The starting design is an 87-residue helical minibinder, modelled with its fourth helix lying against a largely helical surface of a CBS domain-containing protein from Nitrospirota. All structures and effects described here are computed rather than measured, with each outcome drawn from a comparison of predicted interfaces.

Target sequence: MPTVADSMRREIKKVPHTATIKKVAARMKSDKVGSLFVEKKKELVGIVTETDIIRKAVATGANLGKVTAEKIMSSPIATIESYLSNGDANDMMGDLGVRHLAVTENGRIVGTVSVRDLLVAQQRISEPKITQD

Starting binder sequence: MSEKSKRELIEELAERFAKKVNEYVEDEEEKKEFKEALKEVKKRKAESIEEFAAQLAEELLKRGDDGLLAIFVYVALEEFLEEEEEQ

Predicted starting complex, target first:
């Protein structure tokens, strides 16, 4: 049974809470991610997503060079344990109306999983792989 | 003396703007989506660069699973308008 651990991205990609949306978008592009954690005082305090930028900055006519990650981020961070199934992650995303979740192991954030990550994993499970012990 | 038509001036601005947006397009899938979206938006003959940008962003959103390239249309618009204001 495929799990979040099998589909997730194990990188903690982040921006400071004061980063402008222009800088956030540039980081998303260079890191090839659709979400970034927001850090304040060495703590992860939220996630900023492409959807957040569109809904909260672009749609409101905000100045993208001045509005900050902290102002538009999703907080508190929605999380899922890495040992749960991809189905559980999909259900949680649907229930919460989000396209990204932070992934936890042993009470710590270790990465992210997105709707796209789950779709890619779904395409790969059409023929289950046989694992040798 | 003859002056360029308003339509010709808008088309010239749109070409320069599209070139600026293209600076944010890096991979082959983005290039394909950008090229297709640009082709469709040019048919609409926008009456301002702001209208052109809005149509381009909307078209890119229709074609993609995420909005990153559409966000960069607006980033590029802010930069483009600042550069034109300085000239």
């Amino acid at each position: 049974m495929p799990t979040v651990a099998d589909s997730m991205r194990r990188e903690i990609k982040k921006v400071p809470h004061t980063a402008t949306i222009k800088k956030v978008a540039a980081r998303m592009k260079s890191d090839k991610v659709g979400s970034l954690f927001v850090e304040k005082k060495k703590e992860l305090v939220g996630i900023v997503t492409e959807t957040d930028i569109i809904r909260k900055a672009v749609a409101t006519g905000a100045n993208l060079g001045k509005v900050t990650a902290e102002k538009i981020m999703s907080s508190p961070i929605a999380t899922i344990e890495s040992y749960l199934s991809n189905g559980d992650a999909n259900d949680m995303m649907g229930d919460l109306g989000v396209r990204h979740l932070a992934v936890t192991e042993n009470g710590r954030i270790v990465g992210t999983v997105s709707v796209r990550d789950l779709l890619v994993a779904q395409q790969r499970i059409s023929e289950p792989k046989i694992t040798q012990d | 003396m003859s002056e360029k038509s308003k339509r010709e001036l808008i088309e010239e601005l749109a070409e320069r703007f599209a070139k600026k947006v293209n600076e944010y397009v890096e991979d082959e899938e983005e290039k394909k989506e950008f090229k297709e979206a640009l082709k469709e938006v040019k048919k609409r003959k926008a009456e301002s660069i702001e209208e052109f940008a809005a149509q381009l962003a909307e078209e890119l959103l229709k074609r993609g699973d995420d909005g990153l390239l559409a966000i960069f249309v607006y980033v590029a618009l802010e930069e483009f308008l600042e550069e034109e204001e300085e000239q």

Along helix 4 of the binder, Leu68 rests on target Met28, Lys29 and Glu50, Ile71 on target Glu50, Ile53 and Ile54, and Phe72 on target Ala25, Ala26 and Lys29. Further along, binder Tyr74 meets target Val58, Glu78 meets target Leu64, and Val75 and Glu79 meet target Lys22. Binder Tyr24, Glu26 and Glu30 also gather around target Lys29. Each trial makes one mutation in the incumbent, the best design so far, and only a mutation that improves on it is carried forward.

## Trial 1: E50N

After E50N, the predicted affinity for the target is lower. Binder Glu50, in helix 3, has no steady contact with the target, and the asparagine variant cannot be placed with confidence. The contacts do not explain this loss.

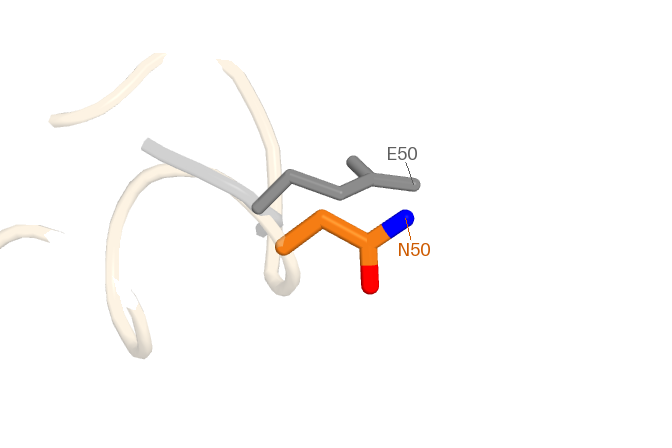
The E50N site, with the old side chain in gray and the new in orange; target residues, blue in the close-ups, are here too distant to be drawn. Here and below, any dashes link polar atoms that lie close in one sampled model; a bond that most other predictions lack is treated as absent in the text.

## Trial 2: G67E

With G67E applied, binding is predicted to be reduced. Binder Gly67 lies in the loop before helix 4 and just brushes target Glu50, whereas the variant has no reliable pose. Glutamate may crowd this spot, bring like charges together or restrict a turn that glycine permits.

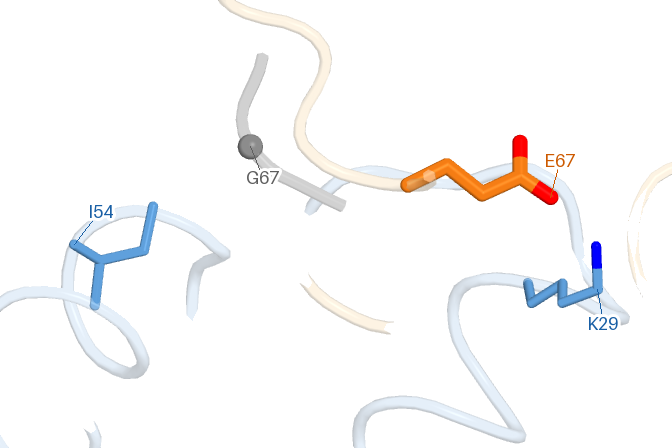
G67E laid onto the incumbent's pose, with target Lys29 and Ile54.

## Trial 3: D66M

Upon mutation D66M, the complex is expected to form less readily. Binder Asp66, in the same loop, sits near the like charge of target Glu50. Methionine removes that apparent repulsion, yet the pose becomes uncertain, which suggests that aspartate contributes something else, perhaps to the shape of the loop.

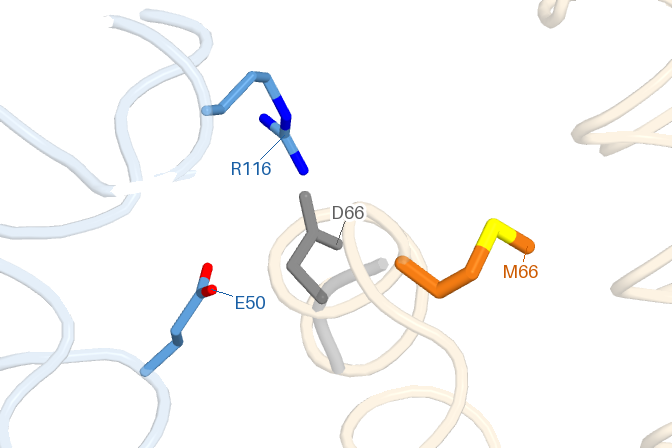
D66M, with target Glu50 and Arg116.

## Trial 4: Y74A

The Y74A form of the binder is predicted to grip the target less tightly. Tyr74 lies against target Val58, and with alanine no dependable arrangement emerges. A lone methyl group is probably too small to sustain this hydrophobic contact.

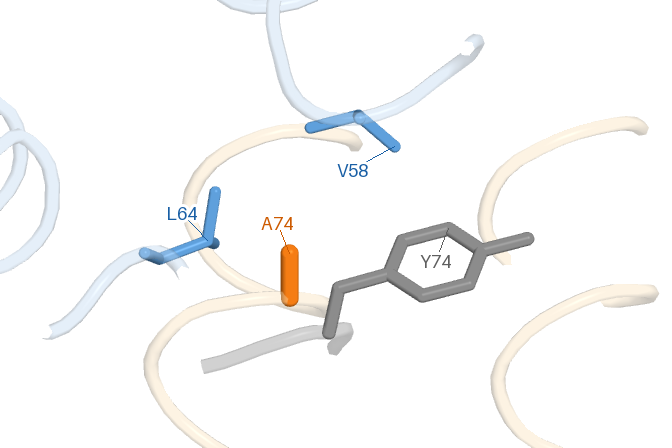
Y74A, with target Val58 and Leu64.

## Trial 5: E79D

After E79D, the computed affinity is about the same. Binder Glu79 both leans on target Lys22 and forms a salt bridge with it, while the shorter aspartate keeps only the bridge. The extra packing therefore seems to matter little, and the starting design remains the incumbent.

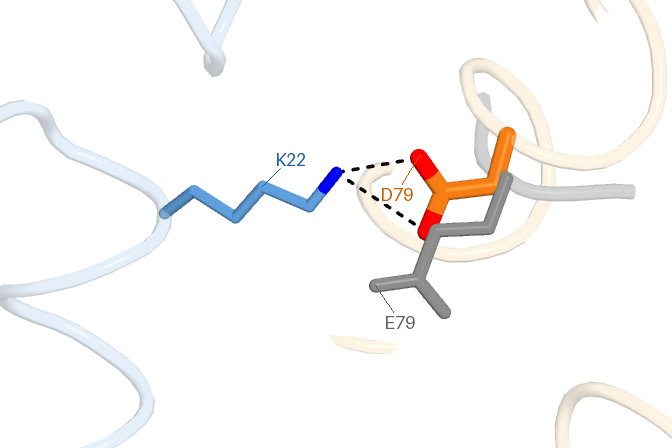
E79D, with target Lys22.

## Trial 6: I71R

With I71R applied, modelled binding is reduced. Binder Ile71 nestles against target Glu50, Ile53 and Ile54, but the arginine variant finds no settled position. Although arginine could in principle pair with the glutamate, a long, charged side chain probably suits the two isoleucines poorly.

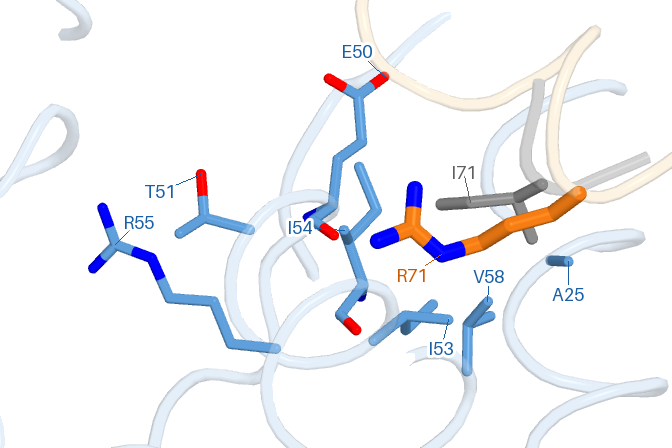
I71R laid onto the incumbent's pose, with target residues including Glu50, Ile53 and Ile54.

## Trial 7: D66L

Upon mutation D66L, the complex is predicted to form less readily. Like methionine, leucine takes away the charge near target Glu50 and leaves the binder's placement in doubt. A hydrophobic side chain appears to be a poor substitute for aspartate in this loop.

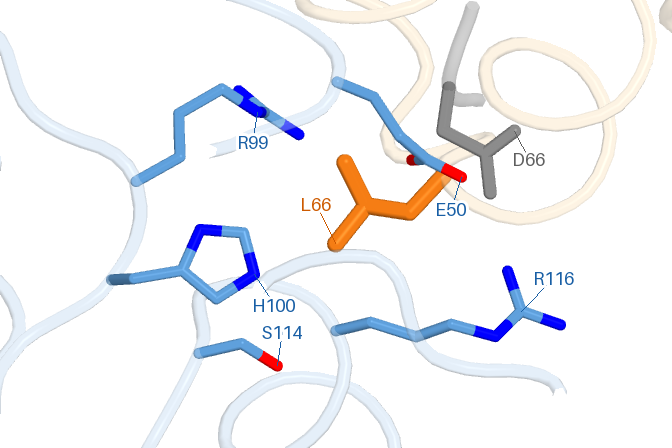
D66L, with target residues including Glu50, Arg99 and Arg116.

## Trial 8: D66E

The D66E form is expected to hold the target less tightly. Glutamate preserves the charge and adds only a methylene group, but it too yields no trustworthy pose. Charge alone thus seems insufficient at binder position 66, where the short reach of aspartate may matter.

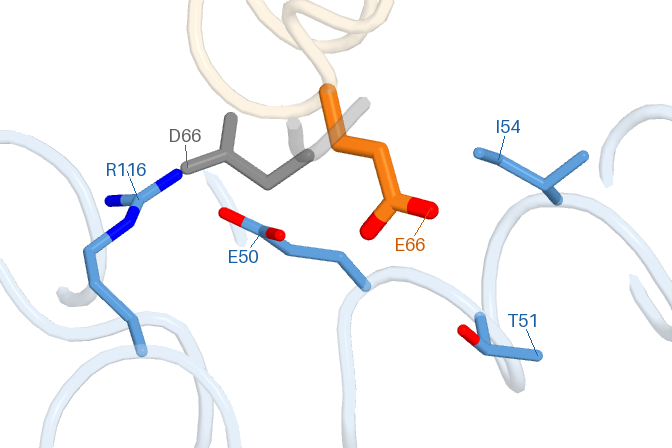
D66E laid onto the incumbent's pose, with target Glu50, Thr51, Ile54 and Arg116.

## Trial 9: Y24E

After Y24E, the predicted affinity is lower. Binder Tyr24, in helix 1, makes a backbone hydrogen bond to target Lys29, and the variant has no clear docking position. Since such a bond does not require a particular side chain, the ring may help by holding the backbone in place.

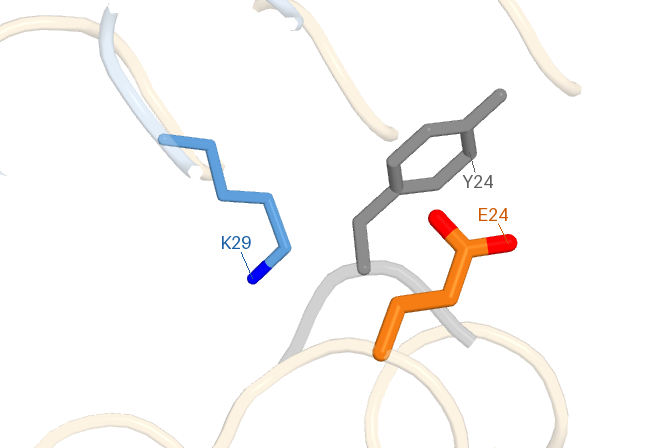
Y24E laid onto the incumbent's pose, with target Lys29.

## Trial 10: V25W

With V25W applied, binding is expected to weaken. Binder Val25, in the loop after helix 1, makes no lasting contact with the target, and the variant's pose is uncertain. The contacts offer no explanation, although the bulky indole might disturb the binder's own packing.

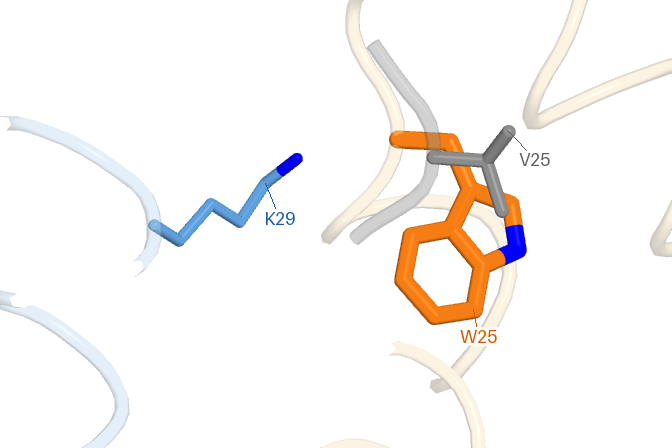
V25W, with target Lys29.

## Trial 11: F72Y

Upon mutation F72Y, the modelled complex forms less readily. Binder Phe72 covers target Ala25, Ala26 and Lys29, and one added hydroxyl is enough to unsettle the pose. This patch may have neither the room nor a hydrogen-bonding partner for that group.

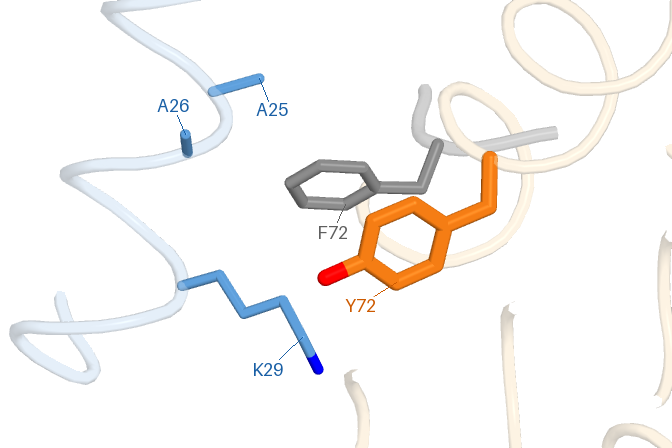
F72Y laid onto the incumbent's pose, with target Ala25, Ala26 and Lys29.

## Trial 12: L68M

The L68M form is predicted to grip the target less tightly. Binder Leu68 fits against target Met28, Lys29 and Glu50, whereas the methionine variant cannot be reliably positioned. Both residues are hydrophobic, so the difference may lie in the branched, less flexible shape of leucine.

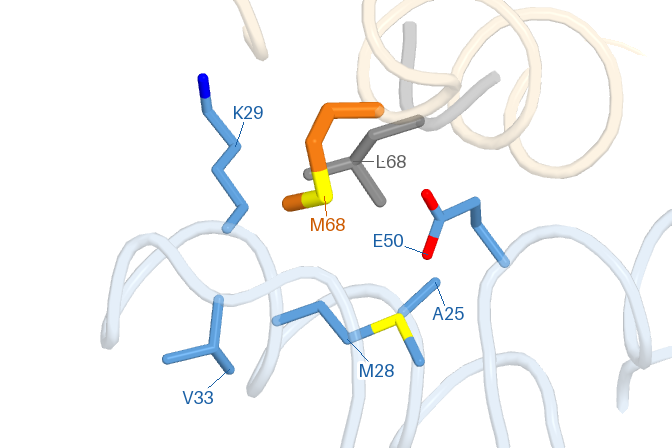
L68M, with target residues including Met28, Lys29 and Glu50.

## Trial 13: Y74V

After Y74V, the predicted affinity is far higher, and this variant becomes the incumbent. Where tyrosine meets only target Val58, valine also reaches target Ala25 and Ile53, and the binder shifts on the surface. Helix 3 joins the interface: binder Ala57 touches target Ile54, Leu61 touches target Glu50, and Glu58 forms a salt bridge with target Arg55. In exchange, binder Glu26 and Glu30 release target Lys29, and Leu68 leaves target Met28.

Taken with Y74A, the result suggests a preference for intermediate size. Valine may be compact enough to let helix 3 approach while still filling a hydrophobic space that alanine cannot.

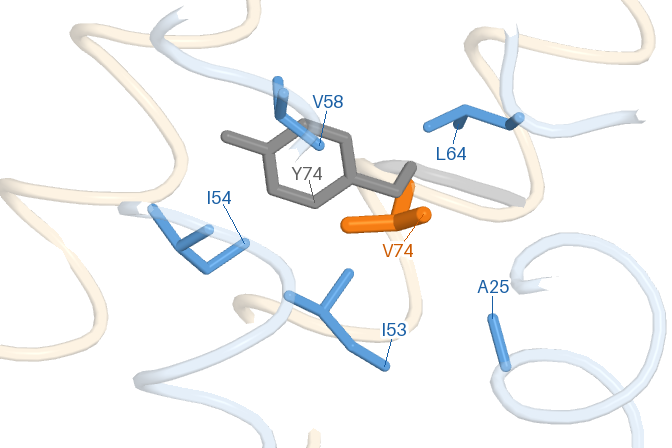
Y74V, with the old binder laid onto the new pose and target Ala25, Ile53, Ile54, Val58 and Leu64 drawn.

## Trial 14: I71V

With I71V applied, predicted binding is greatly reduced. In the shifted incumbent, binder Ile71 lies against target Met28, Lys29 and Glu50, and trimming it by one carbon leaves no convincing pose. Together with I71R, this points to a need for a hydrophobic side chain of about isoleucine's size.

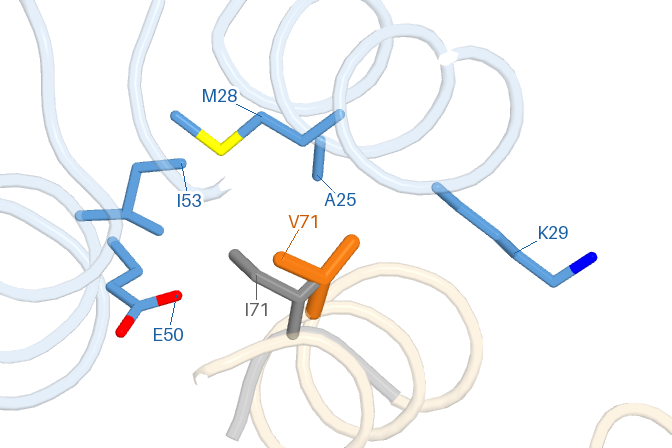
I71V, with target residues including Met28, Lys29 and Glu50.

## Trial 15: D66E

Upon mutation D66E, now made alongside Val74, the complex is expected to form far less readily. In this incumbent, binder Asp66 rests against target Arg116 and forms a salt bridge with it. The glutamate variant again lacks a secure placement, consistent with a loop that depends on aspartate's geometry in either pose.

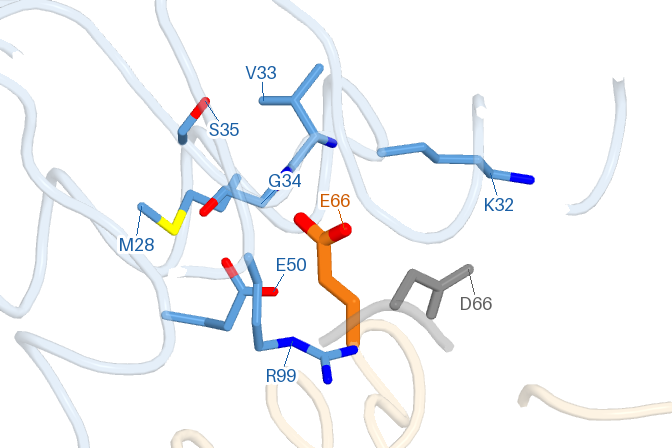
D66E laid onto the incumbent's pose, with target residues including Lys32, Glu50 and Arg99.

## Trial 16: A57L

The A57L form is predicted to hold the target far less tightly. Binder Ala57 sits directly against target Ile54, and with leucine the pose is no longer well defined. The larger side chain probably prevents the close approach of helix 3.

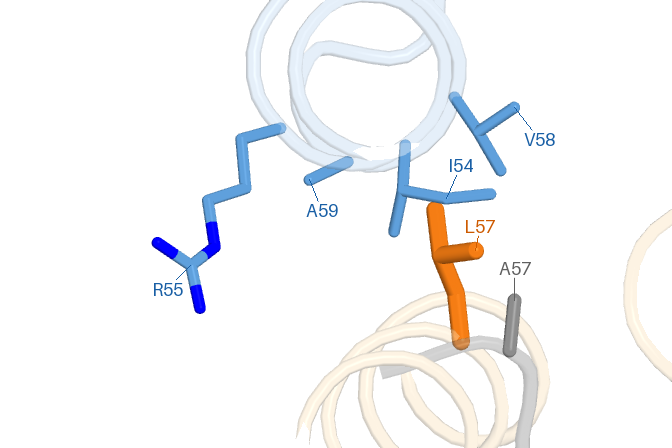
A57L laid onto the incumbent's pose, with target Ile54, Arg55, Val58 and Ala59.

## Trial 17: F72I

After F72I, the computed affinity is far higher, and the mutation joins Y74V in the incumbent. Isoleucine lies against target Lys29, as phenylalanine does, so the local contacts do not explain the gain. Elsewhere, binder Glu58 now presses against target Ile54 and Arg55, while Asp66 loses its salt bridge to target Arg116. A smaller aliphatic residue may let the binder seat more closely, a reading that also fits the loss with tyrosine.

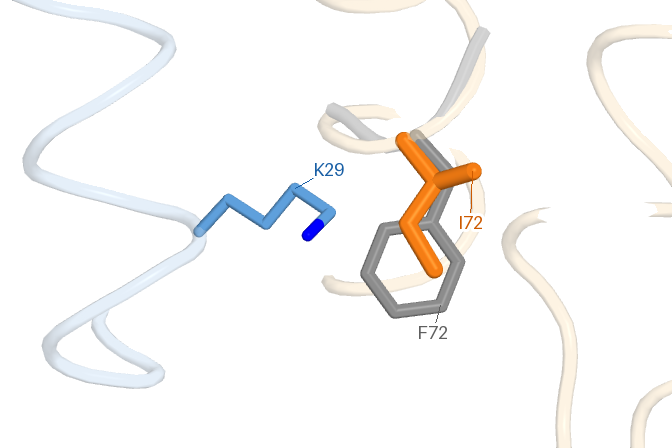
F72I, with target Lys29.

## Trial 18: G67E

With G67E applied to this incumbent, binding is predicted to be sharply reduced. Binder Gly67 only grazes target Glu50 and Arg99, and the variant again has no reliable pose. Even with an arginine nearby, the bulk or backbone preferences of glutamate appear to outweigh any attraction.

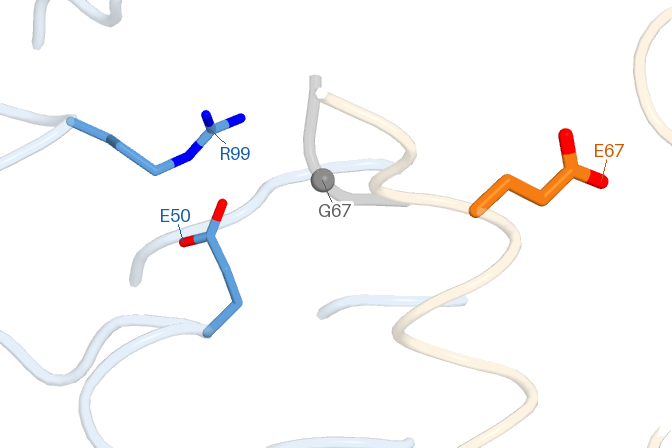
G67E laid onto the incumbent's pose, with target Glu50 and Arg99.

## The final design and what the target favors

The best design overall carries Y74V and F72I. It has a confidently modelled interface and is predicted to bind far better than the starting design.

Final binder sequence: MSEKSKRELIEELAERFAKKVNEYVEDEEEKKEFKEALKEVKKRKAESIEEFAAQLAEELLKRGDDGLLAIIVVVALEEFLEEEEEQ

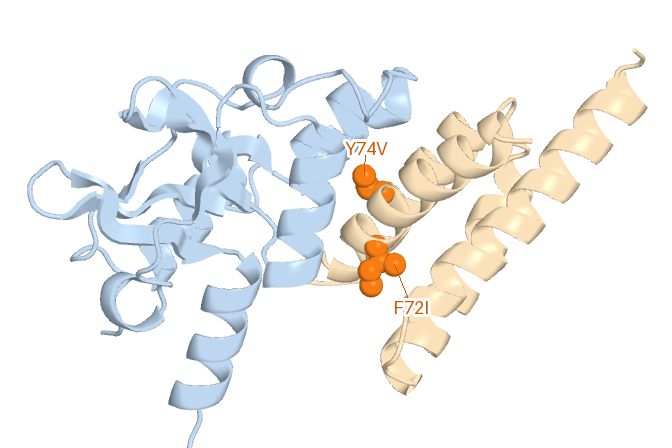
The final complex, with the target in pale blue, the binder in pale orange and the side chains changed by Y74V and F72I as orange spheres.

The predictions favor a binder that presents branched aliphatic side chains from helix 4. Val74 fits among target Ala25, Ile53 and Val58, Ile71 against target Met28, Lys29 and Glu50, and Ile72 against target Lys29, with binder Leu68, Val75, Leu77 and, from helix 1, Tyr24 extending the contact. Helix 3 lies alongside, bringing a small Ala57, together with Glu58 and Leu61, onto target Ile54. Acidic binder residues meet the surrounding positive charges: Glu58 pairs with target Arg55, Asp65 with target Arg116, and Glu78 and Glu82 with target Lys22, although no trial tests these pairs directly.

The predictions also favor keeping Asp66 and Gly67 in the binder's connecting loop. They disfavor leucine at binder position 57, methionine at 68, arginine or valine at 71, aromatic rings at 72 and 74, and alanine at 74. Above all, this surface appears to favor hydrophobic side chains closely matched to it in size and shape, so that both helices can lie against it together.